# Substitutions in a minibinder against bacterial glutaredoxin

The binder covered a surface of bacterial glutaredoxin made of loops and adjoining helices, where aromatic and proline side chains lay alongside a basic patch and an acidic one. The binder was an 82-residue minibinder that met this surface with two helices.

Target sequence: MQDEVRSRIDELIKNNRVMVFMKGNKVFPSCGFSAQVVQILKHHGAEFETFNVLSDPDVRAGIKEYSDWPTIPQVYVDGEFVGGCDIVTDMHNSGELQKVLVVES

Starting binder sequence: SNHRWPDTPEARELARQVDALQARIEPLEEAMMKVERGLRKKGLDKKVIKSLIDAANELDGKMDALSEPMEAILRILMEMSQ

Folding the sequences together gives this model.
Amino acid sequence: MQDEVRSRIDELIKNNRVMVFMKGNKVFPSCGFSAQVVQILKHHGAEFETFNVLSDPDVRAGIKEYSDWPTIPQVYVDGEFVGGCDIVTDMHNSGELQKVLVVES
Amino acid sequence: SNHRWPDTPEARELARQVDALQARIEPLEEAMMKVERGLRKKGLDKKVIKSLIDAANELDGKMDALSEPMEAILRILMEMSQ
């Protein structure tokens, strides 16, 4: 992964407490898994930012290397990789996701 | 859904094409979910991990080939609803 791509990913994750790399955007997700993650996060009332990997192939390949996880979407909270659609869905159903999304003051 | 298209023959045909593409994407998404669940297992052999990663990349490419035309059609439908 090029240093520029890594820096771009670092900045997105650093600057956004909840950051989602997905296919499409919040309004119009381009795949069912990305749509499911967005719906779950909206259900929890989370503020989150998204990056559409379809618009940037270097970031798309880079984010897979960054997390060592081969699928999209990918969710980051407080700079840490939480998981893709399957993990996030399981955490939502178990109640664990709410604990990760809660803002501690 | 609250998403509305014009009720015209043109919009109905485009919506039908979206439905047909989505139906072809769904089994690929199901296969990808199985790959993700497989990768979550502990103690996997390196060859198994590589096979799952290769499968994920192949499925991702197949889904893109269907999603790209579907997204283009959806953009046309969105423009028609202005």
């Amino acid at each position: 992964m090029q240093d520029e791509v890594r820096s771009r990913i670092d900045e997105l994750i650093k600057n956004n407490r909840v950051m989602v790399f997905m296919k499409g955007n919040k309004v119009f997700p381009s795949c069912g898994f990305s749509a499911q993650v967005v719906q779950i996060l909206k259900h929890h009332g989370a503020e989150f930012e998204t990056f559409n990997v379809l618009s940037d192939p270097d970031v798309r390949a880079g984010i897979k290397e960054y997390s060592d996880w081969p699928t999209i979407p990918q969710v980051y909270v407080d700079g840490e990789f939480v998981g893709g659609c399957d993990i996030v869905t399981d955490m939502h159903n178990s109640g664990e996701l709410q604990k990760v999304l809660v803002v501690e003051s | 859904s609250n998403h509305r298209w014009p009720d015209t023959p043109e919009a109905r045909e485009l919506a039908r094409q979206v439905d047909a593409l989505q139906a072809r994407i769904e089994p690929l998404e199901e296969a990808m979910m199985k790959v993700e669940r497989g990768l979550r297992k502990k103690g996997l052999d390196k060859k198994v991990i590589k096979s799952l990663i290769d499968a994920a990349n192949e499925l991702d490419g197949k889904m893109d080939a269907l999603s790209e035309p579907m997204e283009a059609i959806l953009r046309i439908l969105m423009e028609m609803s202005q």

At the outset, the binder's first helix lay against target Phe33, Trp69 and Thr71 and the acidic Asp86 and Asp90. Its second helix met target Ser30 and Pro70 and the basic Lys23, Arg60 and Lys64.

All structures and binding changes were computational predictions, not measurements. Each mutant was built on and compared with the parent sequence, meaning the best design up to that point, and substitutions were carried forward only where stated.

## Isoleucine in place of Asn57

Applied to the parent sequence, isoleucine in place of Asn57 was predicted to disfavor binding. The asparagine, on the second helix, had only grazed target Lys64. The mutant could not be placed reliably on the target, so its contacts offered no explanation.

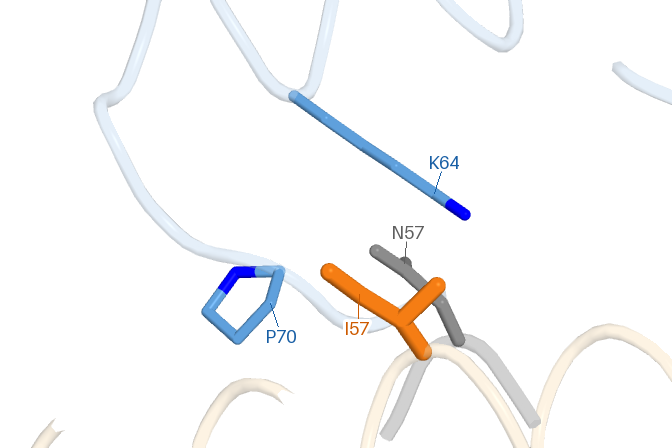
Isoleucine (orange) in place of Asn57 (gray), with target Lys64 and Pro70 (blue). Throughout, dashed lines are the polar contacts of just the one model drawn; the text goes by what most predictions agree on, which may be fewer bonds.

## Tyrosine in place of Leu74

With tyrosine in place of Leu74, the binder's hold was expected to stay the same. On the second helix, leucine had scarcely reached target Phe28, whereas tyrosine rested against it, as did binder Trp5. The added aromatic contact brought no evident benefit.

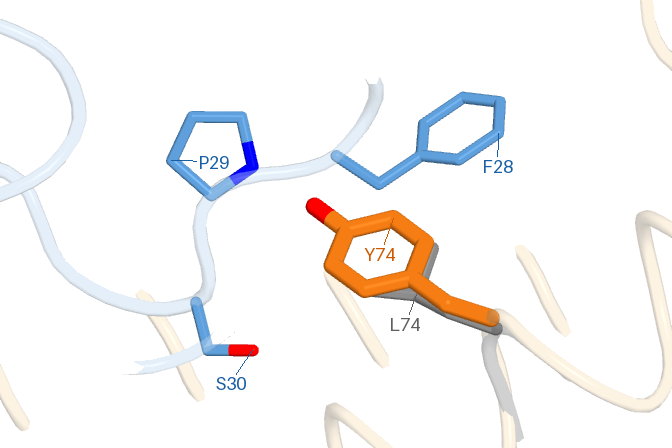
Tyrosine in place of Leu74, with target Phe28, Pro29 and Ser30 and the old binder overlaid on the new pose.

## Glutamate in place of Arg37

The mutant with glutamate in place of Arg37 had lower predicted affinity. The arginine, on the first helix, had lain against target Asp86 and formed a salt bridge with it. No dependable pose emerged for the mutant, plausibly because attraction had given way to repulsion.

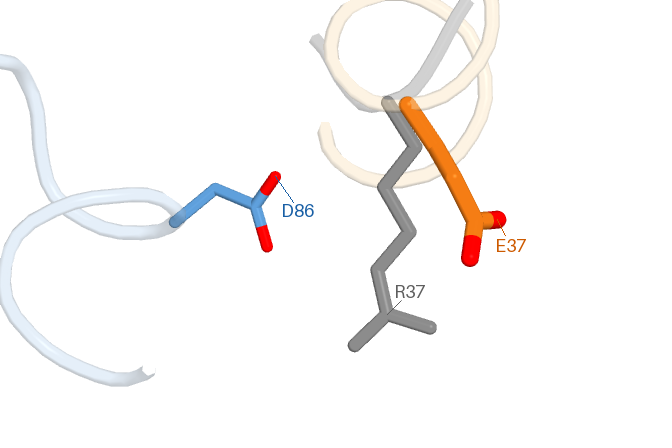
Glutamate in place of Arg37, with target Asp86.

## Valine in place of Ile53 and asparagine in place of Ser67

Valine in place of Ile53 together with asparagine in place of Ser67, both on the second helix, looked like a large improvement in the prediction. Valine kept isoleucine's contact with target Pro70. Asparagine brushed target Ser30, as serine had, and also Cys31, while binder Met32 lost contact with target Thr71. These small shifts did not explain the gain, and neither substitution could be credited alone. Both were carried forward.

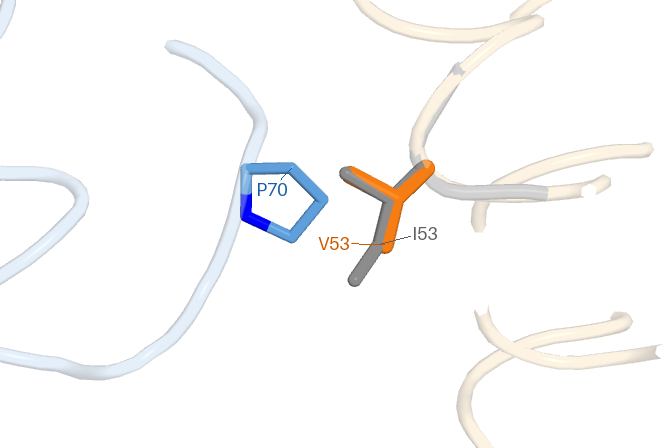
Valine in place of Ile53, with target Pro70.

## Leucine in place of Arg37

Once leucine stood in place of Arg37, binding was expected to fall far below that of the parent sequence. Leucine could not supply the salt bridge to target Asp86, and the mutant had no reliable pose. Since neutral and acidic replacements both fared poorly, the positive charge itself probably mattered.

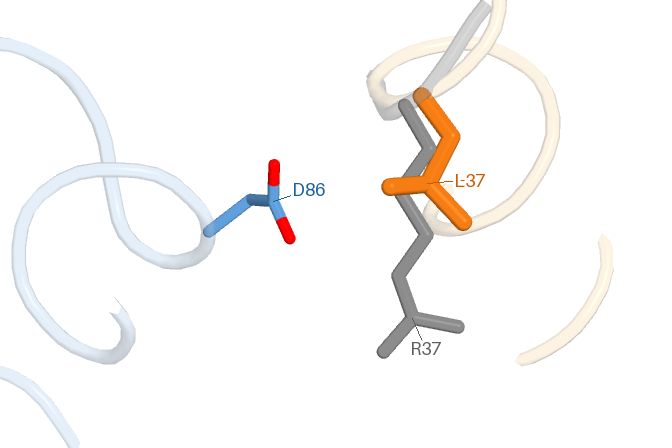
Leucine in place of Arg37, with target Asp86.

## Isoleucine in place of Glu36

Introducing isoleucine in place of Glu36 improved predicted binding. From the first helix, glutamate had hydrogen-bonded to target Thr71 and the backbone of Asp86. Isoleucine gave up those bonds but still nestled against target Trp69, Thr71 and Asp86, while binder Ala56 lost contact with target Pro70. A nonpolar side chain may have suited this site better than a negative charge beside an aspartate. The substitution was retained.

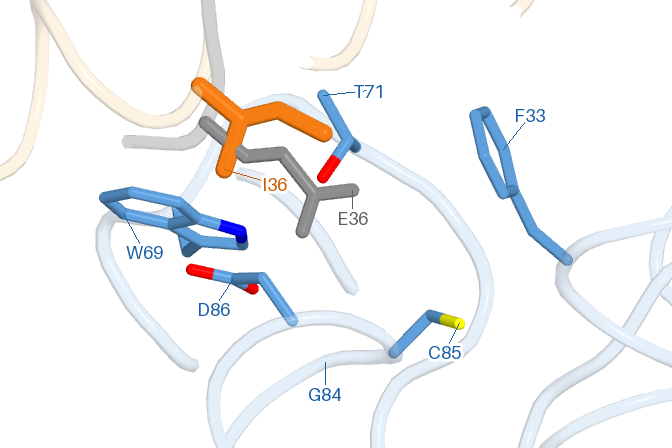
Isoleucine in place of Glu36, with target Phe33, Trp69, Thr71 and Asp86.

## Tryptophan in place of Asp64

Tryptophan in place of Asp64 strongly disfavored binding in the model. The aspartate, on the second helix, had formed salt bridges with target Lys23 and Arg60. Tryptophan instead lay against those residues and target Val53 and Leu54. Binder Trp5 also reached target Phe28, and binder Asn67 gained hydrogen bonds to target Lys23 and the Ser30 backbone. The new contacts apparently could not make up for the lost charge pairing.

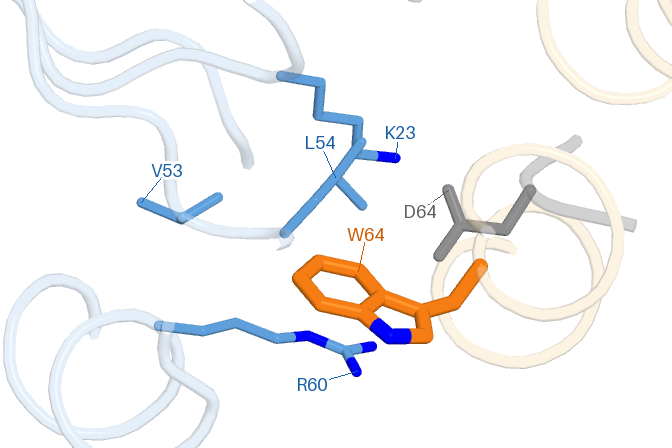
Tryptophan in place of Asp64, with target Lys23, Val53, Leu54 and Arg60.

## Arginine in place of Ile49

With arginine in place of Ile49, the binder's hold was predicted to tighten. The isoleucine, on the second helix, had made no lasting contact with the target. Arginine formed a salt bridge with target Asp68 and hydrogen-bonded to its backbone, so its reach and charge probably supplied a new anchor on that loop. This mutant became the parent sequence.

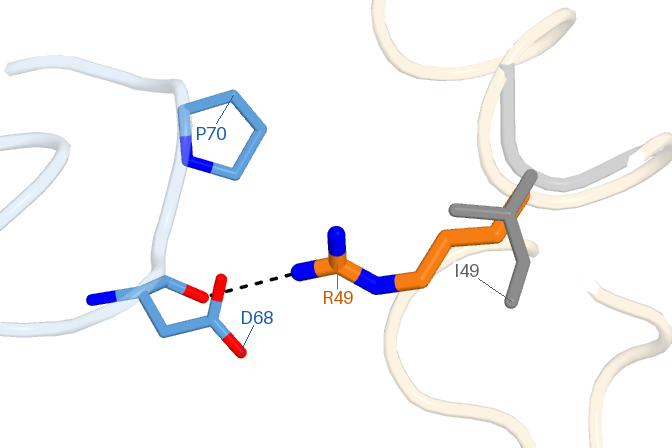
Arginine in place of Ile49, with target Asp68 and Pro70.

## Threonine in place of Arg40

The mutant with threonine in place of Arg40 had far lower computed affinity. The arginine, on the first helix, had touched target Ile87 and formed salt bridges with Asp86 and Asp90. Threonine contacted target Trp69 and Ile87 but, being short and neutral, was presumably unable to engage the acids. Binder Glu29 and Met63 also lost contact with target Phe33, as did binder Met33 with target Asp86.

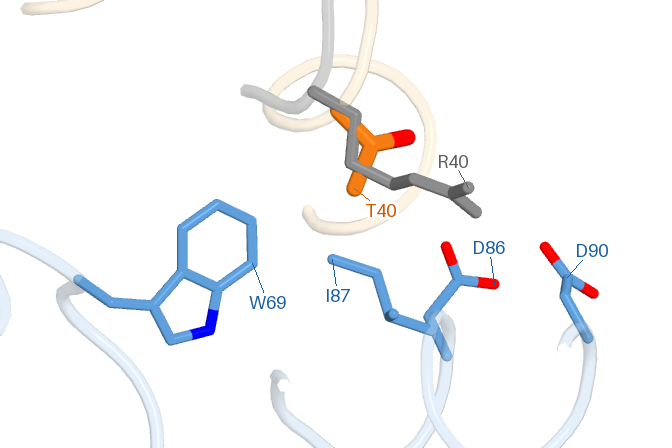
Threonine in place of Arg40, with target Trp69, Asp86, Ile87 and Asp90.

## Glutamine in place of Arg40 and phenylalanine in place of Arg75

Glutamine in place of Arg40 with phenylalanine in place of Arg75 looked like an even trade in the prediction. Glutamine lost the salt bridges but hydrogen-bonded to target Asp86 and lay against Trp69 and Ile87. On the second helix, phenylalanine contacted target Phe28, as arginine had. A polar link to Asp86 may have sufficed at position 40, although compensation by the phenylalanine could not be excluded.

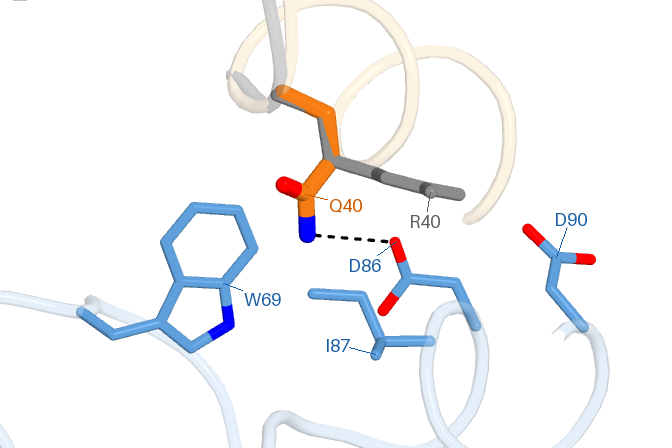
Glutamine in place of Arg40, with target Trp69, Asp86, Ile87 and Asp90.

## Asparagine in place of Glu71

Once asparagine stood in place of Glu71, binding was expected to increase. The glutamate, on the second helix, had touched target Phe28 and hydrogen-bonded to Ser30. Asparagine rested against both and bonded to the Ser30 backbone, suggesting that a shorter, neutral amide fitted this loop more closely. It was carried forward.

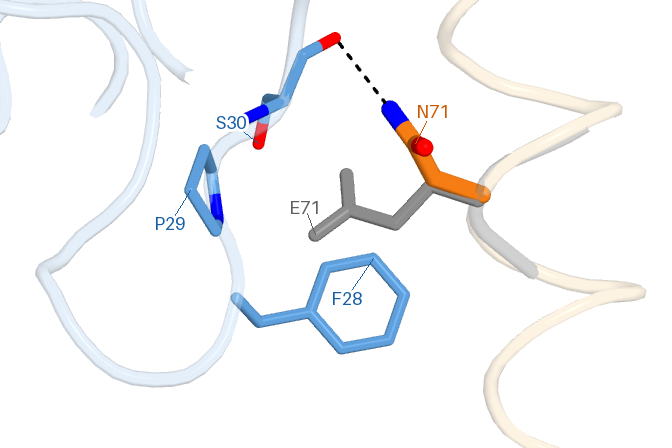
Asparagine in place of Glu71, with target Phe28, Pro29 and Ser30.

## Valine in place of Leu39

Introducing valine in place of Leu39 left predicted binding about the same. Either side chain reached target Trp69 and Pro70 from the first helix. Binder Ile36 and Arg40 gained contact with Trp69, perhaps offsetting valine's smaller size.

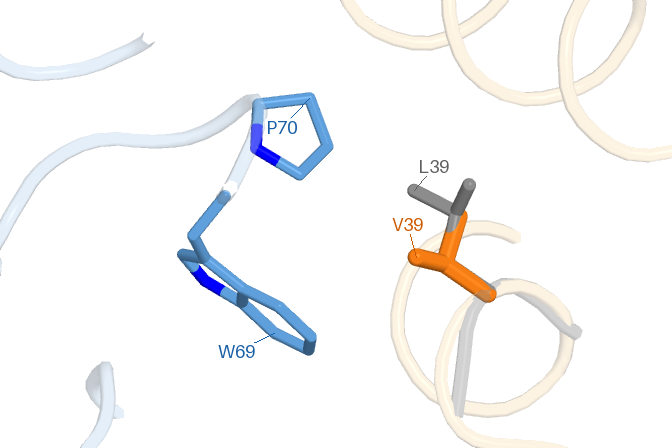
Valine in place of Leu39, with target Trp69 and Pro70.

## Proline in place of His3

Applied to the parent sequence, proline in place of His3 was modelled as neutral for binding. Neither residue, in a loop near the binder's amino terminus, made persistent contact with the target.

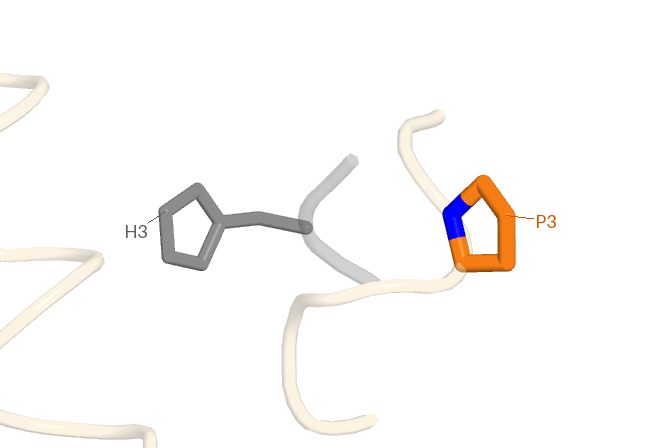
Proline in place of His3, with the old binder overlaid on the new pose and no target residue close enough to draw.

## Lysine in place of Arg49

With lysine in place of Arg49, the binder's grip was expected to hold steady. Lysine kept the salt bridge to target Asp68 without the backbone hydrogen bond, and binder Ile36 gained contact with target Trp69. Positive charge therefore seemed the main requirement here.

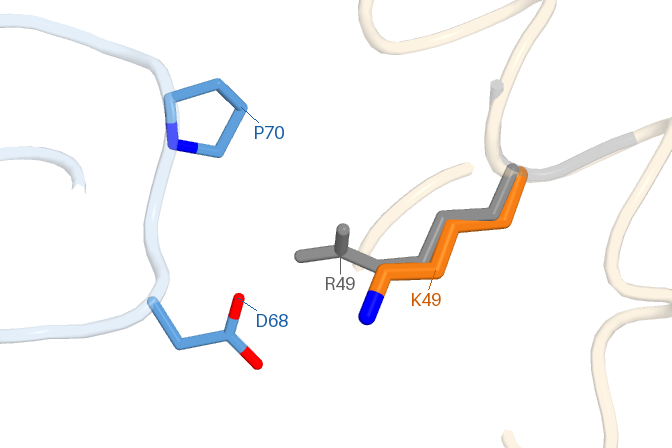
Lysine in place of Arg49, with target Asp68 and Pro70.

## Threonine in place of Glu26

The mutant with threonine in place of Glu26 had a predicted affinity similar to that of the parent sequence. This first-helix position did not consistently engage the target with either side chain.

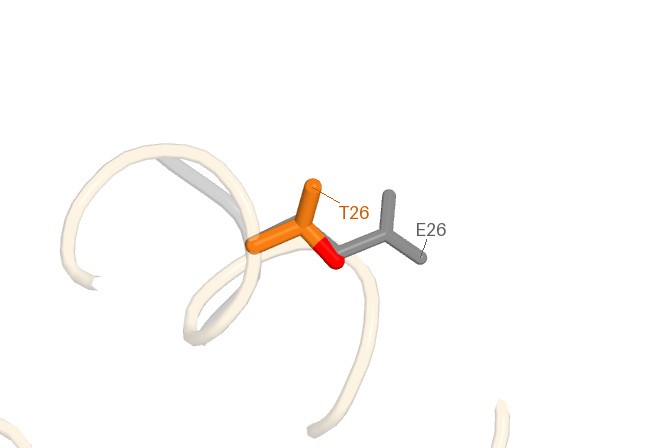
Threonine in place of Glu26, with no target residue near enough to show.

## Lysine in place of Arg75

Lysine in place of Arg75 appeared to make little difference to computed binding. Lysine leaned on target Phe28 as arginine had, probably through its similar aliphatic stem, and binder Ile36 picked up contact with target Trp69.

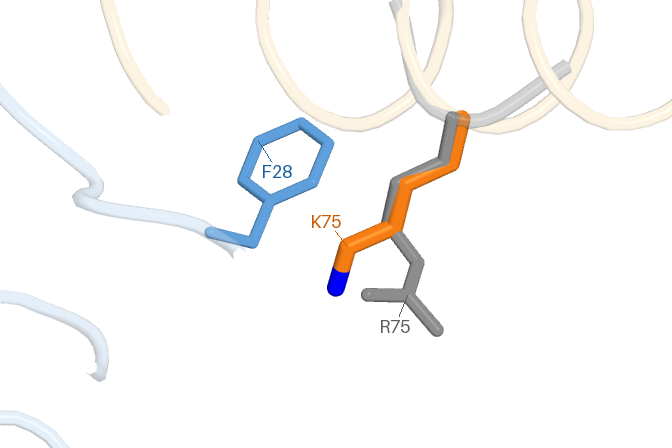
Lysine in place of Arg75, with target Phe28.

## Isoleucine in place of Met63

Once isoleucine stood in place of Met63, binding was expected to stay level. This second-helix position lost its contact with target Phe33, and binder Met32 parted from target Thr71. A new hydrogen bond from binder Asn67 to the backbone of target Ser30 may have balanced the losses.

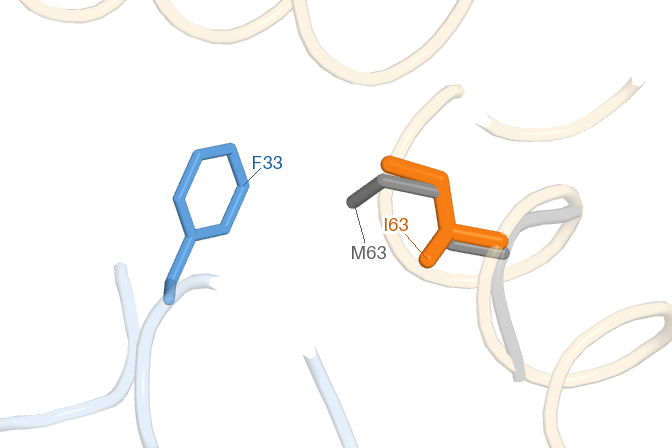
Isoleucine in place of Met63, with target Phe33.

## The final design and the target's preferences

The best design carried Ile36, Arg49, Val53, Asn67 and Asn71. It was predicted to bind far better than the starting sequence, and its interface was modelled with confidence.

Final binder sequence: SNHRWPDTPEARELARQVDALQARIEPLEEAMMKVIRGLRKKGLDKKVRKSLVDAANELDGKMDALNEPMNAILRILMEMSQ

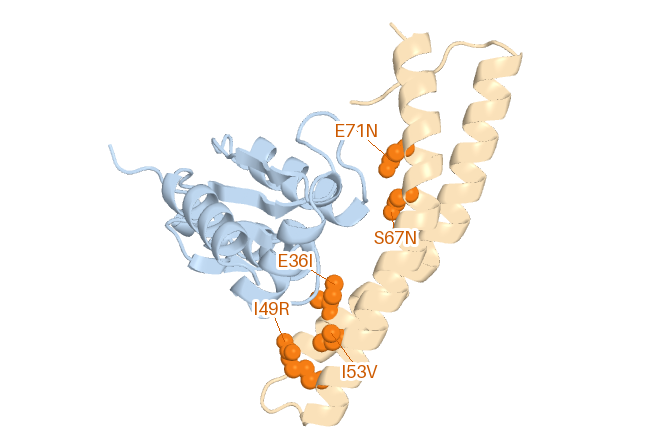
The final complex, with the target pale blue, the binder pale orange and the side chains that differ from the start as orange spheres.

The predictions favored a binder that complemented the target's charges. Target Asp86 and Asp90 were best met by arginines at binder positions 37 and 40, although glutamine at 40 was tolerated alongside Phe75. Target Asp68 called for arginine or lysine at 49. The basic patch favored aspartate at 64 and also paired with binder Asp60, which was never varied.

Elsewhere, the predictions favored nonpolar isoleucine at 36 against target Thr71, leucine or valine at 39 against target Trp69 and Pro70, and asparagine at 71 against the backbone of target Ser30. Binder Val53 and Asn67 were supported only as a pair, and positions 3, 26, 63, 74 and 75 tolerated the substitutions tried. The changes to avoid, by these predictions, were isoleucine at 57 and, above all, trading the salt bridges at 37, 40 or 64 for hydrophobic, short or repelling side chains, even where that added contact with the target.